Antibody mutations at the surface of an ArsR family regulator

The target is a bacterial transcriptional regulator of the ArsR family, or possibly one domain of it. The antibody's site is largely helical, with adjoining loops and strands, and mixes hydrophobic and aromatic side chains with charged ones.

Target sequence: MNQQVRTISELDRVIHEPGRLIIVTLLYAVERVDFLYLLHETGMNKGTLSSHLSRLEEAGYVEIAKTFRGKVPQTLLRLSPSGRKALERYRRKLKEAL

Starting antibody Fv: VH: QVQLVQSGAEVKKPGSSVKVSCKASGGSLSDHLVSWVRQAPGQGLEWMGWIIPALDLANYAQKFQGRVIITADESSNTAYMELNSLKSEDTAVYYCAKLLNDYDPDLGVTTLTGLDIWGQGTMVTVSS VL: DIVLTQTPLSLPVSLGDQASISCRSSQSLLTSYGVNTLHWYLQKPGQSPKLLIYKASSRFSGVPDRFSGSGSGTDFTLKISRVEAEDLGVYFCSQGGFFYPVTFGAGTKLELK

Here is the predicted structure of the unmutated complex.
């Protein structure tokens, strides 16, 4: 098996998606943000962003907390320790394949 | 607190390249995001691009696309900016600076905003 | 691209004066998450820029309380209540976030009369 093909096939498929890669890259840079910050920075619509965050939470890469700021609902997000390590591993493998 | 120390001044001929280094001390470069900004003599500030050093992932201002390469080396705790095909109008002081990780207690979030720590600058002179 | 227009470009003062510098943005800088992404820097002669004010009105660590920032949306102001000699130099406003291009105003030179 070609080493480049094998390495590419072993990339983390949760992270190896353009929208989710953007999300985890931004979350890698900050400790905790809210949904509206992500919406602004990624340029996604709410449905798309919510779907990606659900997939990332399911993988254990993003932690989601629902709270209130005064009377206004707020969804808080951060990259989990396993999500941080997964992104670092993803980048190393991608560099090896290229 | 992290400090950013840049390489020394350089004199270059048109058509050549320059690579400016930005070494972090007092902290890990991998914990930060780094921008490169330049200032021609008597002129304002011009953003060139950023890098996430931990991921060696860079993005560039449209004006510099194709001429600039921004990289980072975690083992040496150093970021680099290489500018190719130098012209006399590239004569400037080149700065590295890190983005502020700002915790906002009113919003309960952290954002990346502003450039809180700057290197001392590297003068690059392009002349024949 | 977002254009930042600073006025005045030169501001002559006497020590102890109040100084006021304006920055106008071509587009609103108030984000959907409630933050104005407008920052102020001071560059003293022969030095790199230093952050003074971020998010329109937050003073950076170690910045004296004689500096204050205000404004929202498109119109922003930096004020110095009593100018001291160490305040002389060029003031820049700046806008931008993580993924978006950073732009700077042309600068305002604060100088002695």
């Amino acid at each position: 098996m070609n080493q480049q093909v094998r390495t590419i096939s072993e990339l983390d498929r949760v992270i190896h998606e353009p929208g989710r890669l953007i999300i985890v890259t931004l979350l890698y840079a900050v400790e905790r943000v809210d949904f509206l910050y992500l919406l602004h920075e990624t340029g996604m619509n709410k449905g798309t962003l919510s779907s990606h965050l659900s997939r990332l939470e399911e993988a254990g890469y993003v932690e989601i907390a629902k709270t209130f700021r005064g009377k206004v609902p707020q969804t808080l997000l951060r990259l989990s320790p396993s999500g941080r390590k997964a992104l670092e591993r993803y980048r190393r493998k991608l560099k090896e394949a290229l | 607190q992290v400090q950013l120390v840049q390489s020394g001044a350089e004199v270059k001929k048109p058509g050549s390249s320059v690579k400016v280094s930005c070494k972090a001390s007092g902290g890990s470069l991998s914990d930060h995001l780094v921008s490169w900004v330049r200032q021609a003599p008597g002129q304002g500030l011009e953003w060139m691009g950023w890098i996430i050093p931990a991921l060696d992932l860079a993005n560039y201002a449209q004006k510099f696309q194709g001429r600039v390469i921004i990289t980072a080396d975690e083992s040496s705790n150093t970021a680099y900016m290489e500018l190719n095909s130098l012209k006399s109008e590239d004569t400037a002081v080149y700065y590295c600076a890190k983005l502020l990780n700002d915790y906002d207690p009113d919003l309960g979030v952290t954002t990346l905003t502003g450039l809180d720590i700057w290197g001392q600058g590297t003068m690059v002179t392009v002349s024949s | 691209d977002i254009v930042l227009t600073q006025t005045p470009l030169s501001l002559p003062v006497s020590l102890g004066d109040q100084a006021s510098i304006s920055c106008r943005s071509s587009q609103s800088l108030l984000t959907s998450y409630g933050v104005n992404t407008l920052h102020w820097y001071l560059q003293k002669p022969g030095q790199s820029p230093k952050l003074l004010i971020y998010k329109a009105s937050s003073r950076f660590s170690g910045v004296p309380d004689r500096f204050s920032g205000s404004g929202s949306g498109t119109d922003f102001t930096l004020k110095i209540s009593r100018v001291e000699a160490e305040d002389l130099g060029v003031y820049f406003c700046s806008q931008g976030g993580f993924f978006y291009p950073v732009t700077f105003g042309a600068g305002t030179k604060l100088e002695l009369k």

The prefixes H: and L: mark the antibody's heavy and light chains, and residues without a prefix belong to the target. Numbering runs sequentially along each chain and follows no antibody convention. Every structure and every verdict here comes from computation, not from measurement. Each mutant is built on and compared with the reference, the best design up to that point, which at first is the starting antibody.

Mutant 1 combines H:Leu55Tyr, L:Phe98His and L:Phe99Glu, and its predicted affinity is far lower. In the reference, H:Leu55 of CDR-H2 rests against Tyr28, Leu87 and Arg91. The two CDR-L3 phenylalanines touch Leu26, and L:Phe99 also meets Glu41, to which its backbone donates a hydrogen bond. The mutant cannot be placed reliably, so its contacts are unknown. Polar groups beside Leu26, an acid near Glu41 and a bulkier ring at H:55 are all plausible liabilities, but none can be singled out. The reference is unchanged.

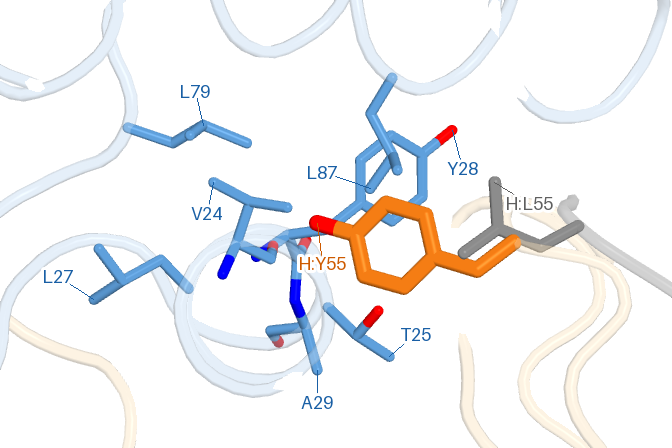
H:Leu55Tyr is overlaid on the earlier pose near Tyr28, Ala29 and Leu87, with the old side chain gray, the new one orange and target residues blue. Dashes in these pictures mark polar contacts in a single prediction; the description keeps to bonds found in a majority of the models.

Mutant 2, with H:Leu55Met, H:Gly108Pro and L:Tyr33Ile, is strongly disfavored by the calculation and is dropped. Besides the leucine just described, it replaces a CDR-H3 glycine whose backbone hydrogen-bonds to Arg32, and a CDR-L1 tyrosine lying against Leu36, Tyr37 and His40. Again no trustworthy binding geometry emerges. Proline restricts the backbone and has no amide hydrogen, while isoleucine lacks a flat ring face. Either could matter, as could the methionine.

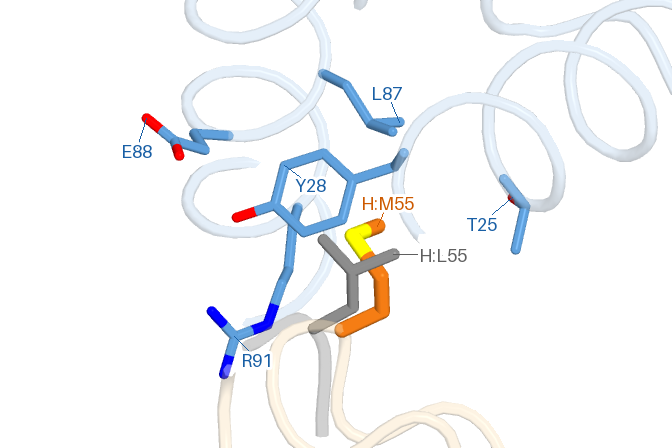
H:Leu55Met is shown with Tyr28, Leu87, Glu88 and Arg91.

Mutant 3 carries L:Phe99Trp alone, which is predicted to be damaging. The phenylalanine fits against Leu26 and Glu41, whereas the tryptophan version has no dependable placement on the target. Since both side chains are aromatic, the likely inference is that shape matters here and the larger indole fits poorly. The reference keeps phenylalanine.

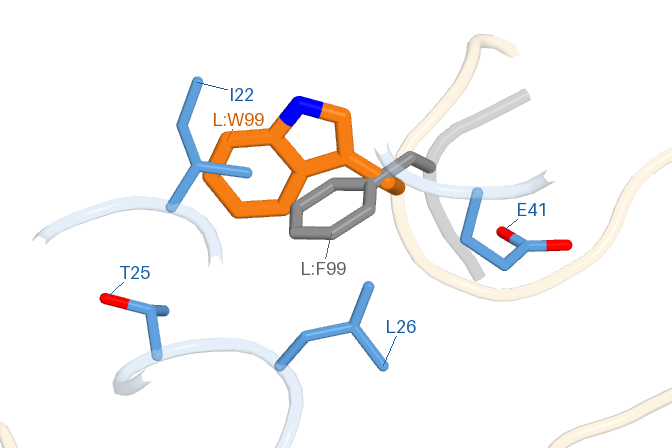
L:Phe99Trp appears beside Ile22, Thr25, Leu26 and Glu41.

Mutant 4 introduces H:Leu107Arg in CDR-H3, and predicted affinity is higher. The leucine leans on Arg69 and hydrogen-bonds through its backbone to Gln74; the arginine keeps only that bond. Elsewhere H:Leu55 gains contact with Glu88, while the light chain loses the L:Tyr33 contact with Leu36, the L:Phe99 bond to Glu41 and the L:Tyr100 packing against His40. These contacts do not account for the improvement, although a long polar side chain may suit this charged region. This mutant becomes the reference.

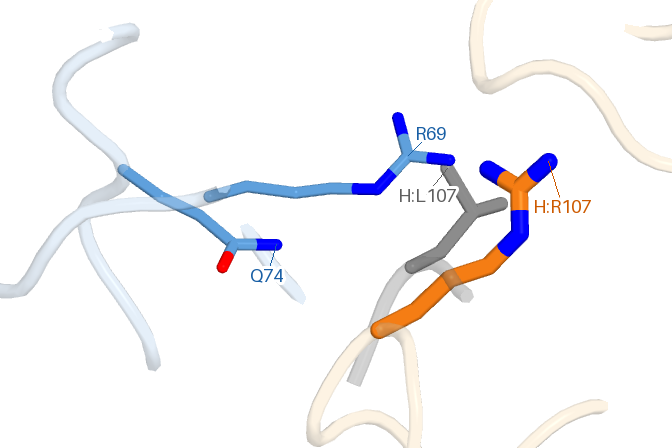
H:Leu107Arg is drawn with Arg69 and Gln74.

Mutant 5 makes the CDR-H1 change H:Leu33Gly, which is predicted to be harmful. Leucine reaches Ala29, and glycine makes no lasting contact with the target. H:Leu112 now touches Ala29 and the light chain regains packing against Leu36 and His40, but H:Leu55 lets go of Glu88. Removing the side chain probably leaves a gap beside the small alanine and may also loosen the loop. The mutation is not kept.

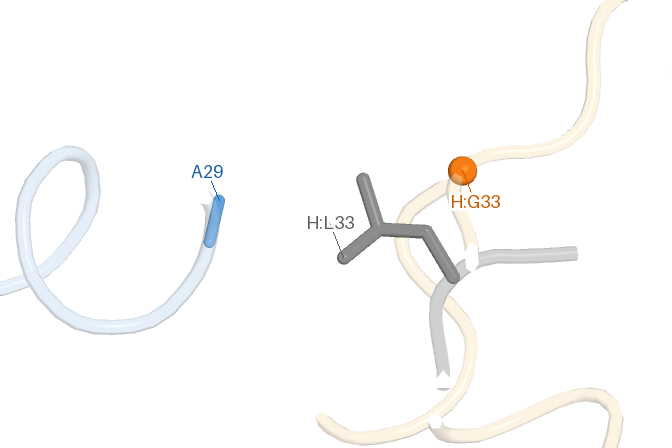
H:Leu33Gly is shown next to Ala29.

Mutant 6 tests H:Arg107His, and the calculation disfavors it. The backbone hydrogen bond to Gln74 is present with either residue, so the contacts leave the difference unexplained. Histidine is shorter and mostly neutral, which suggests that arginine's reach or charge contributes more than polarity alone. Arginine stays in the reference.

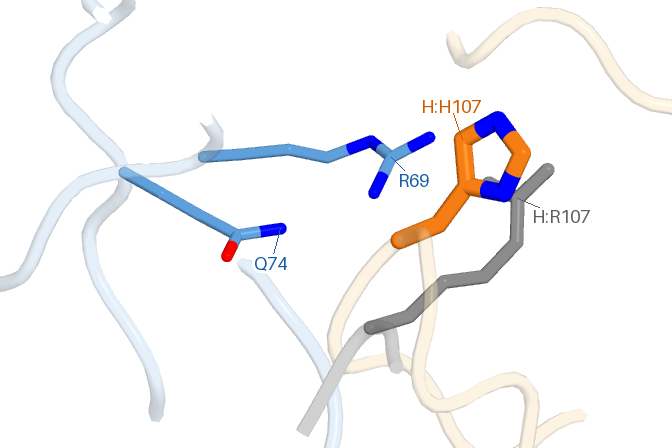
H:Arg107His is seen with Arg69 and Gln74.

Mutant 7, H:Leu33Ala, has lower predicted affinity than the reference and is set aside. Like glycine, alanine fails to maintain the contact with Ala29. New contacts appear, from H:Leu57 to Thr25, from L:Tyr33 to Leu36 and from the L:Phe98 backbone to Glu41, without making up the loss. Alanine is less flexible than glycine, so the two results together point to missing hydrophobic bulk as the likelier cause.

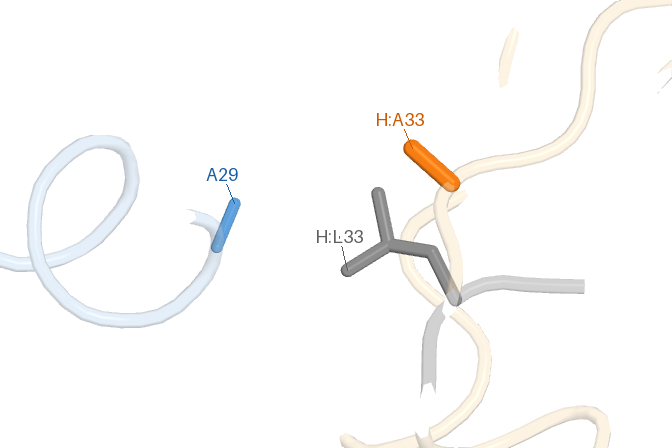
H:Leu33Ala is pictured with Ala29.

Mutant 8 removes a hydroxyl through L:Tyr33Phe, and this is predicted to be tolerated, with essentially no change. In the current reference the tyrosine touches Tyr37, while the phenylalanine touches Leu36 and His40 as well. L:Phe98 also reaches Thr25, and both CDR-L3 phenylalanines gain backbone hydrogen bonds to Glu41. The ring appears sufficient without its hydroxyl, and extra contacts evidently need not mean a better prediction. The reference retains tyrosine.

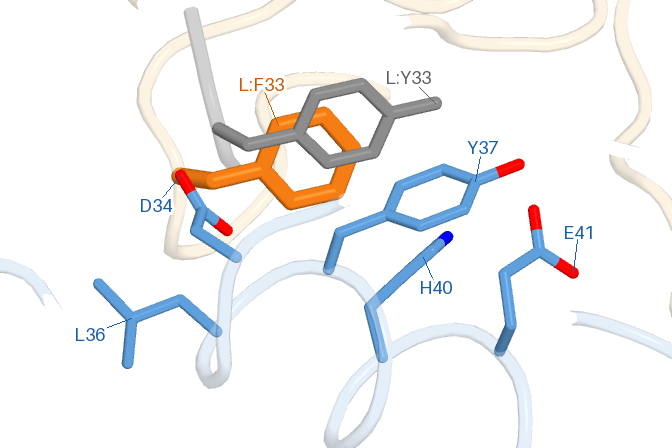
L:Tyr33Phe is shown among Asp34, Leu36, Tyr37, His40 and Glu41.

Mutant 9 brings H:Ser30Asp into CDR-H1 and is predicted to be harmless, though no better. Neither the serine nor the aspartate engages the target consistently, so the added charge presumably has little to attract or repel. The mutation is not carried forward.

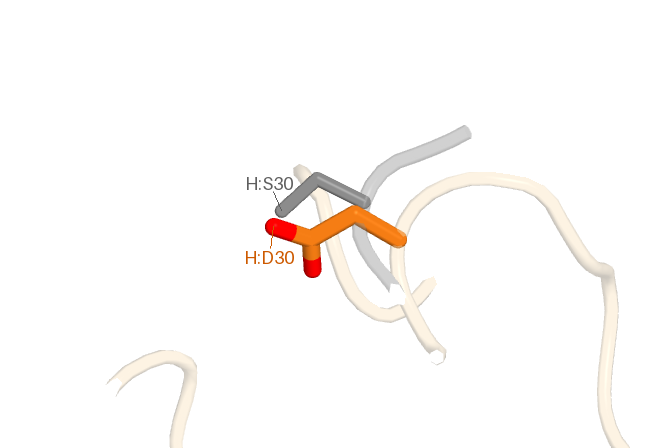
H:Ser30Asp is shown with no target residue near enough to draw.

Mutant 10 joins H:Asn101Phe, L:Phe98Asn and L:Phe99Asn, a set predicted to be severely damaging. In the reference, H:Asn101 of CDR-H3 only grazes Ala29 and Glu31, while L:Phe98 covers Leu26 and Ala29, and L:Phe99 covers Leu26 and Glu41. The calculation finds no convincing arrangement for the mutant. As in mutant 1, both rings give way to polar side chains, consistent with a need for hydrophobic cover over Leu26, although each case includes a heavy-chain mutation that could share the blame. The reference stands.

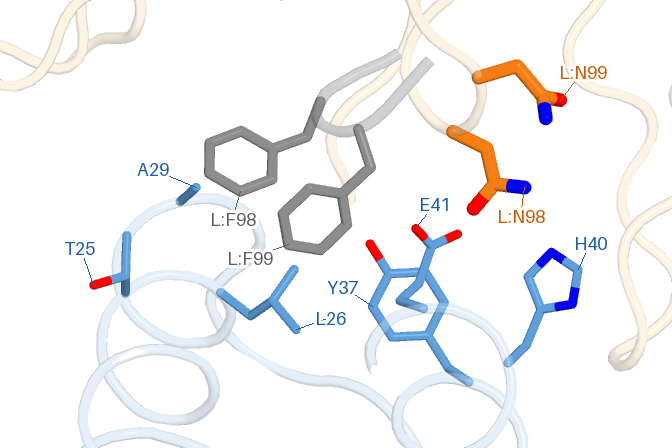
L:Phe98Asn and L:Phe99Asn are overlaid on the earlier pose near Thr25, Leu26, Ala29 and Glu41.

Mutant 11 combines H:Asp31Ser, H:Leu57Met and H:Leu99Ala, which together are predicted to be advantageous. The serine touches Tyr28, where the aspartate has no stable partner. The methionine preserves leucine's contact with Arg91 and extends to Thr25, while H:99 stays out of contact with either side chain. In addition, H:Ile52 meets Ala29, L:Tyr33 meets Leu36 and L:Phe98 meets Thr25. A small neutral residue and a flexible hydrophobic one may let the antibody settle closer to this helix, but credit belongs to the set. All three enter the reference.

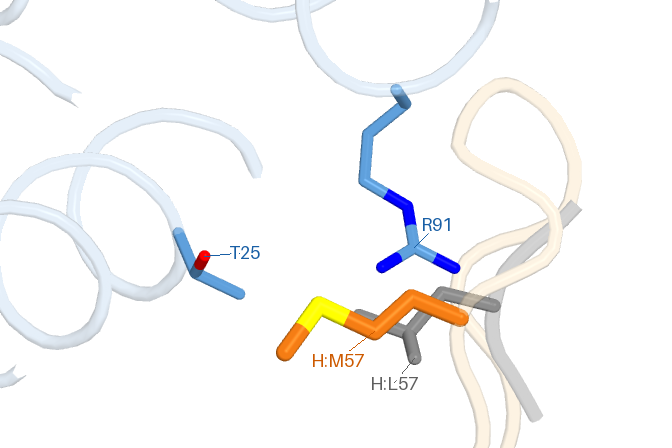
H:Leu57Met is drawn with Thr25 and Arg91.

Mutant 12 makes the CDR-H3 change H:Val109Ser, and the calculation favors it. Valine presses against both Val33 and Asp34, whereas serine touches only Val33. A carboxylate is a poor neighbor for a branched hydrocarbon, so a small hydroxyl-bearing residue may be easier to accommodate, even though no new hydrogen bond appears at this stage. The serine is carried forward.

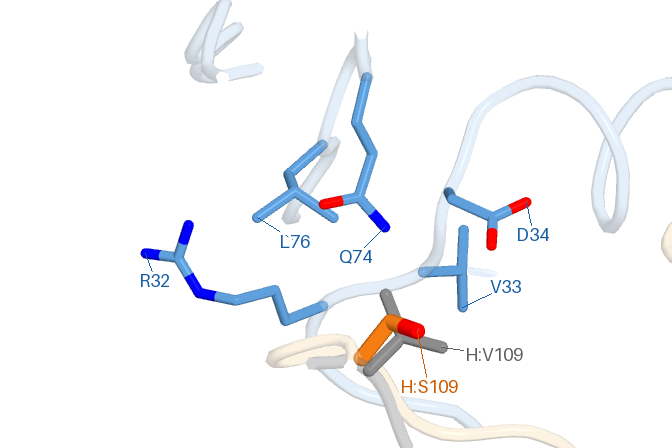
H:Val109Ser is shown near Arg32, Val33, Asp34 and Gln74.

Mutant 13 carries H:Ser30Met, H:Ser31Ile and L:Tyr100Arg, and predicted affinity is lower. H:Ser30 brushes Tyr28 and H:Ser31 sits against it, but neither larger replacement stays in touch with the target. In CDR-L3, the arginine retains tyrosine's packing against His40 and its hydrogen bond to that residue's backbone, yet loses Glu41 despite their opposite charges. Packing also disappears between H:Asp56 and Lys95 and between L:Phe98 and Val30. Poorer fit at Tyr28 or Glu41 could be responsible, and none of the mutations is kept.

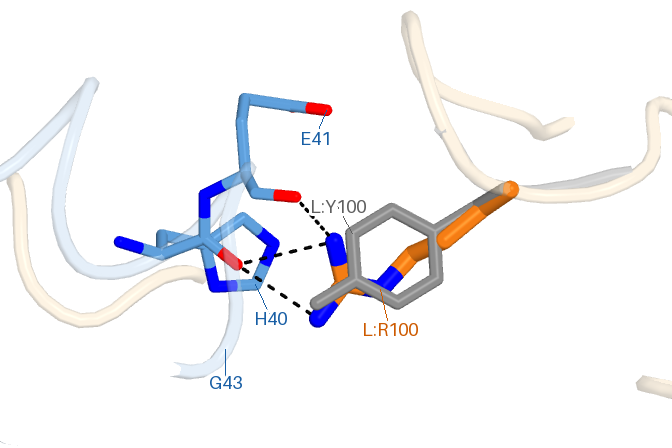
L:Tyr100Arg appears with His40, Glu41 and Gly43.

Mutant 14 trims one methyl group from CDR-H3 with H:Thr111Ser, and is predicted to be very harmful. Threonine lies against Tyr37, whereas serine makes only glancing contact with Ala29, Val30 and Glu31, and the antibody sits differently on the target. H:Ser31 and H:Ala54 lose Tyr28 and H:Ile52 loses Ala29, while H:Ala54 picks up Glu88 and H:Leu112 picks up Ala29. The methyl may hold the loop against Tyr37, or the branched side chain may stabilize the loop's shape. The reference keeps threonine.

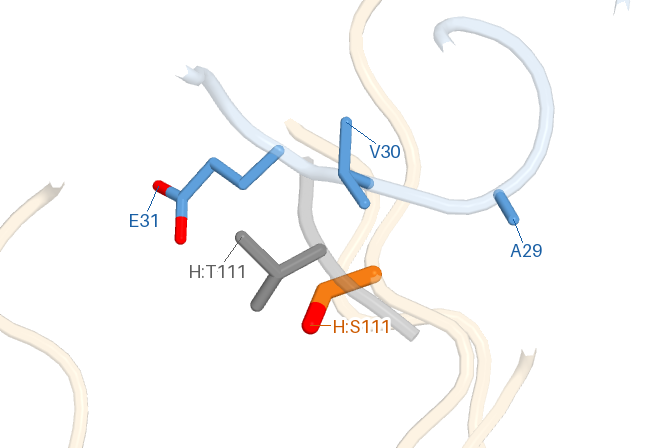
H:Thr111Ser is shown near Ala29, Val30 and Glu31, with the earlier antibody overlaid on the new pose.

Mutant 15 alters CDR-H2 with H:Pro53Ile, which is predicted to be helpful. Neither residue has a persistent target contact, and the new interaction lies in another loop, where H:Ser109 hydrogen-bonds to Asp34. The effect is probably indirect, perhaps because replacing proline lets the loops adjust. This mutant becomes the reference.

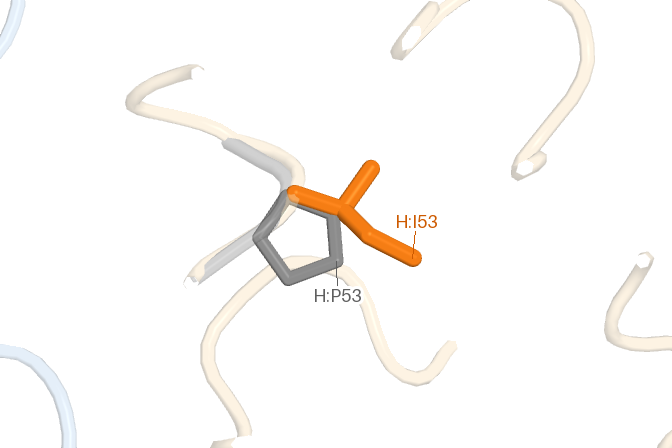
H:Pro53Ile is shown without target residues, as none lies close enough.

Mutant 15 is the best design overall, with a confidently modelled interface and far higher predicted affinity than the starting antibody. It carries H:Asp31Ser, H:Pro53Ile, H:Leu57Met, H:Leu99Ala, H:Leu107Arg and H:Val109Ser.

Final antibody Fv: VH: QVQLVQSGAEVKKPGSSVKVSCKASGGSLSSHLVSWVRQAPGQGLEWMGWIIIALDMANYAQKFQGRVIITADESSNTAYMELNSLKSEDTAVYYCAKALNDYDPDRGSTTLTGLDIWGQGTMVTVSS VL: DIVLTQTPLSLPVSLGDQASISCRSSQSLLTSYGVNTLHWYLQKPGQSPKLLIYKASSRFSGVPDRFSGSGSGTDFTLKISRVEAEDLGVYFCSQGGFFYPVTFGAGTKLELK

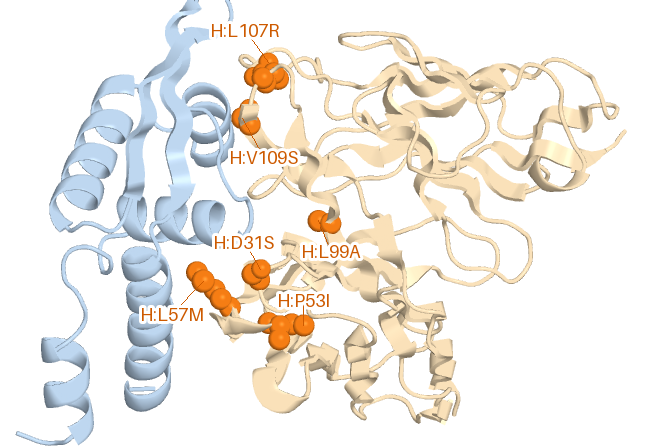
The whole final complex has the target in pale blue, the antibody in pale orange and the side chains that differ from the start as orange spheres.

On the helical face, the predictions favor well-fitted hydrophobic cover. L:Phe98 and L:Phe99 share Leu26 and hydrogen-bond to Glu41 through their backbones. H:Ile52, H:Ala54, H:Leu55 and the small H:Ser31 gather around Tyr28, while H:Met57 spans Leu21, Thr25 and Arg91, and the acidic H:Asp56 pairs with Lys95. Tyr37 is met by H:Thr111 and by an aromatic ring at L:33, either tyrosine or phenylalanine, and L:Tyr100 engages His40 and Glu41.

Around Asp34, the predictions favor polar side chains. In the final model H:Ser109 hydrogen-bonds to this aspartate and H:Arg107 forms a salt bridge with it, despite lying close to the like-charged Arg69. Backbone hydrogen bonds from H:Arg107 to Gln74 and from H:Thr110 to Arg32 further secure CDR-H3.

The calculation argues against shrinking H:Thr111 or H:Leu33, even though the leucine is not among the final model's direct contacts, and against tryptophan at L:99 or histidine at H:107. Polar replacements for the CDR-L3 phenylalanines and bulky residues at H:30 and H:31 also look unfavorable, though that evidence comes only from combined mutations.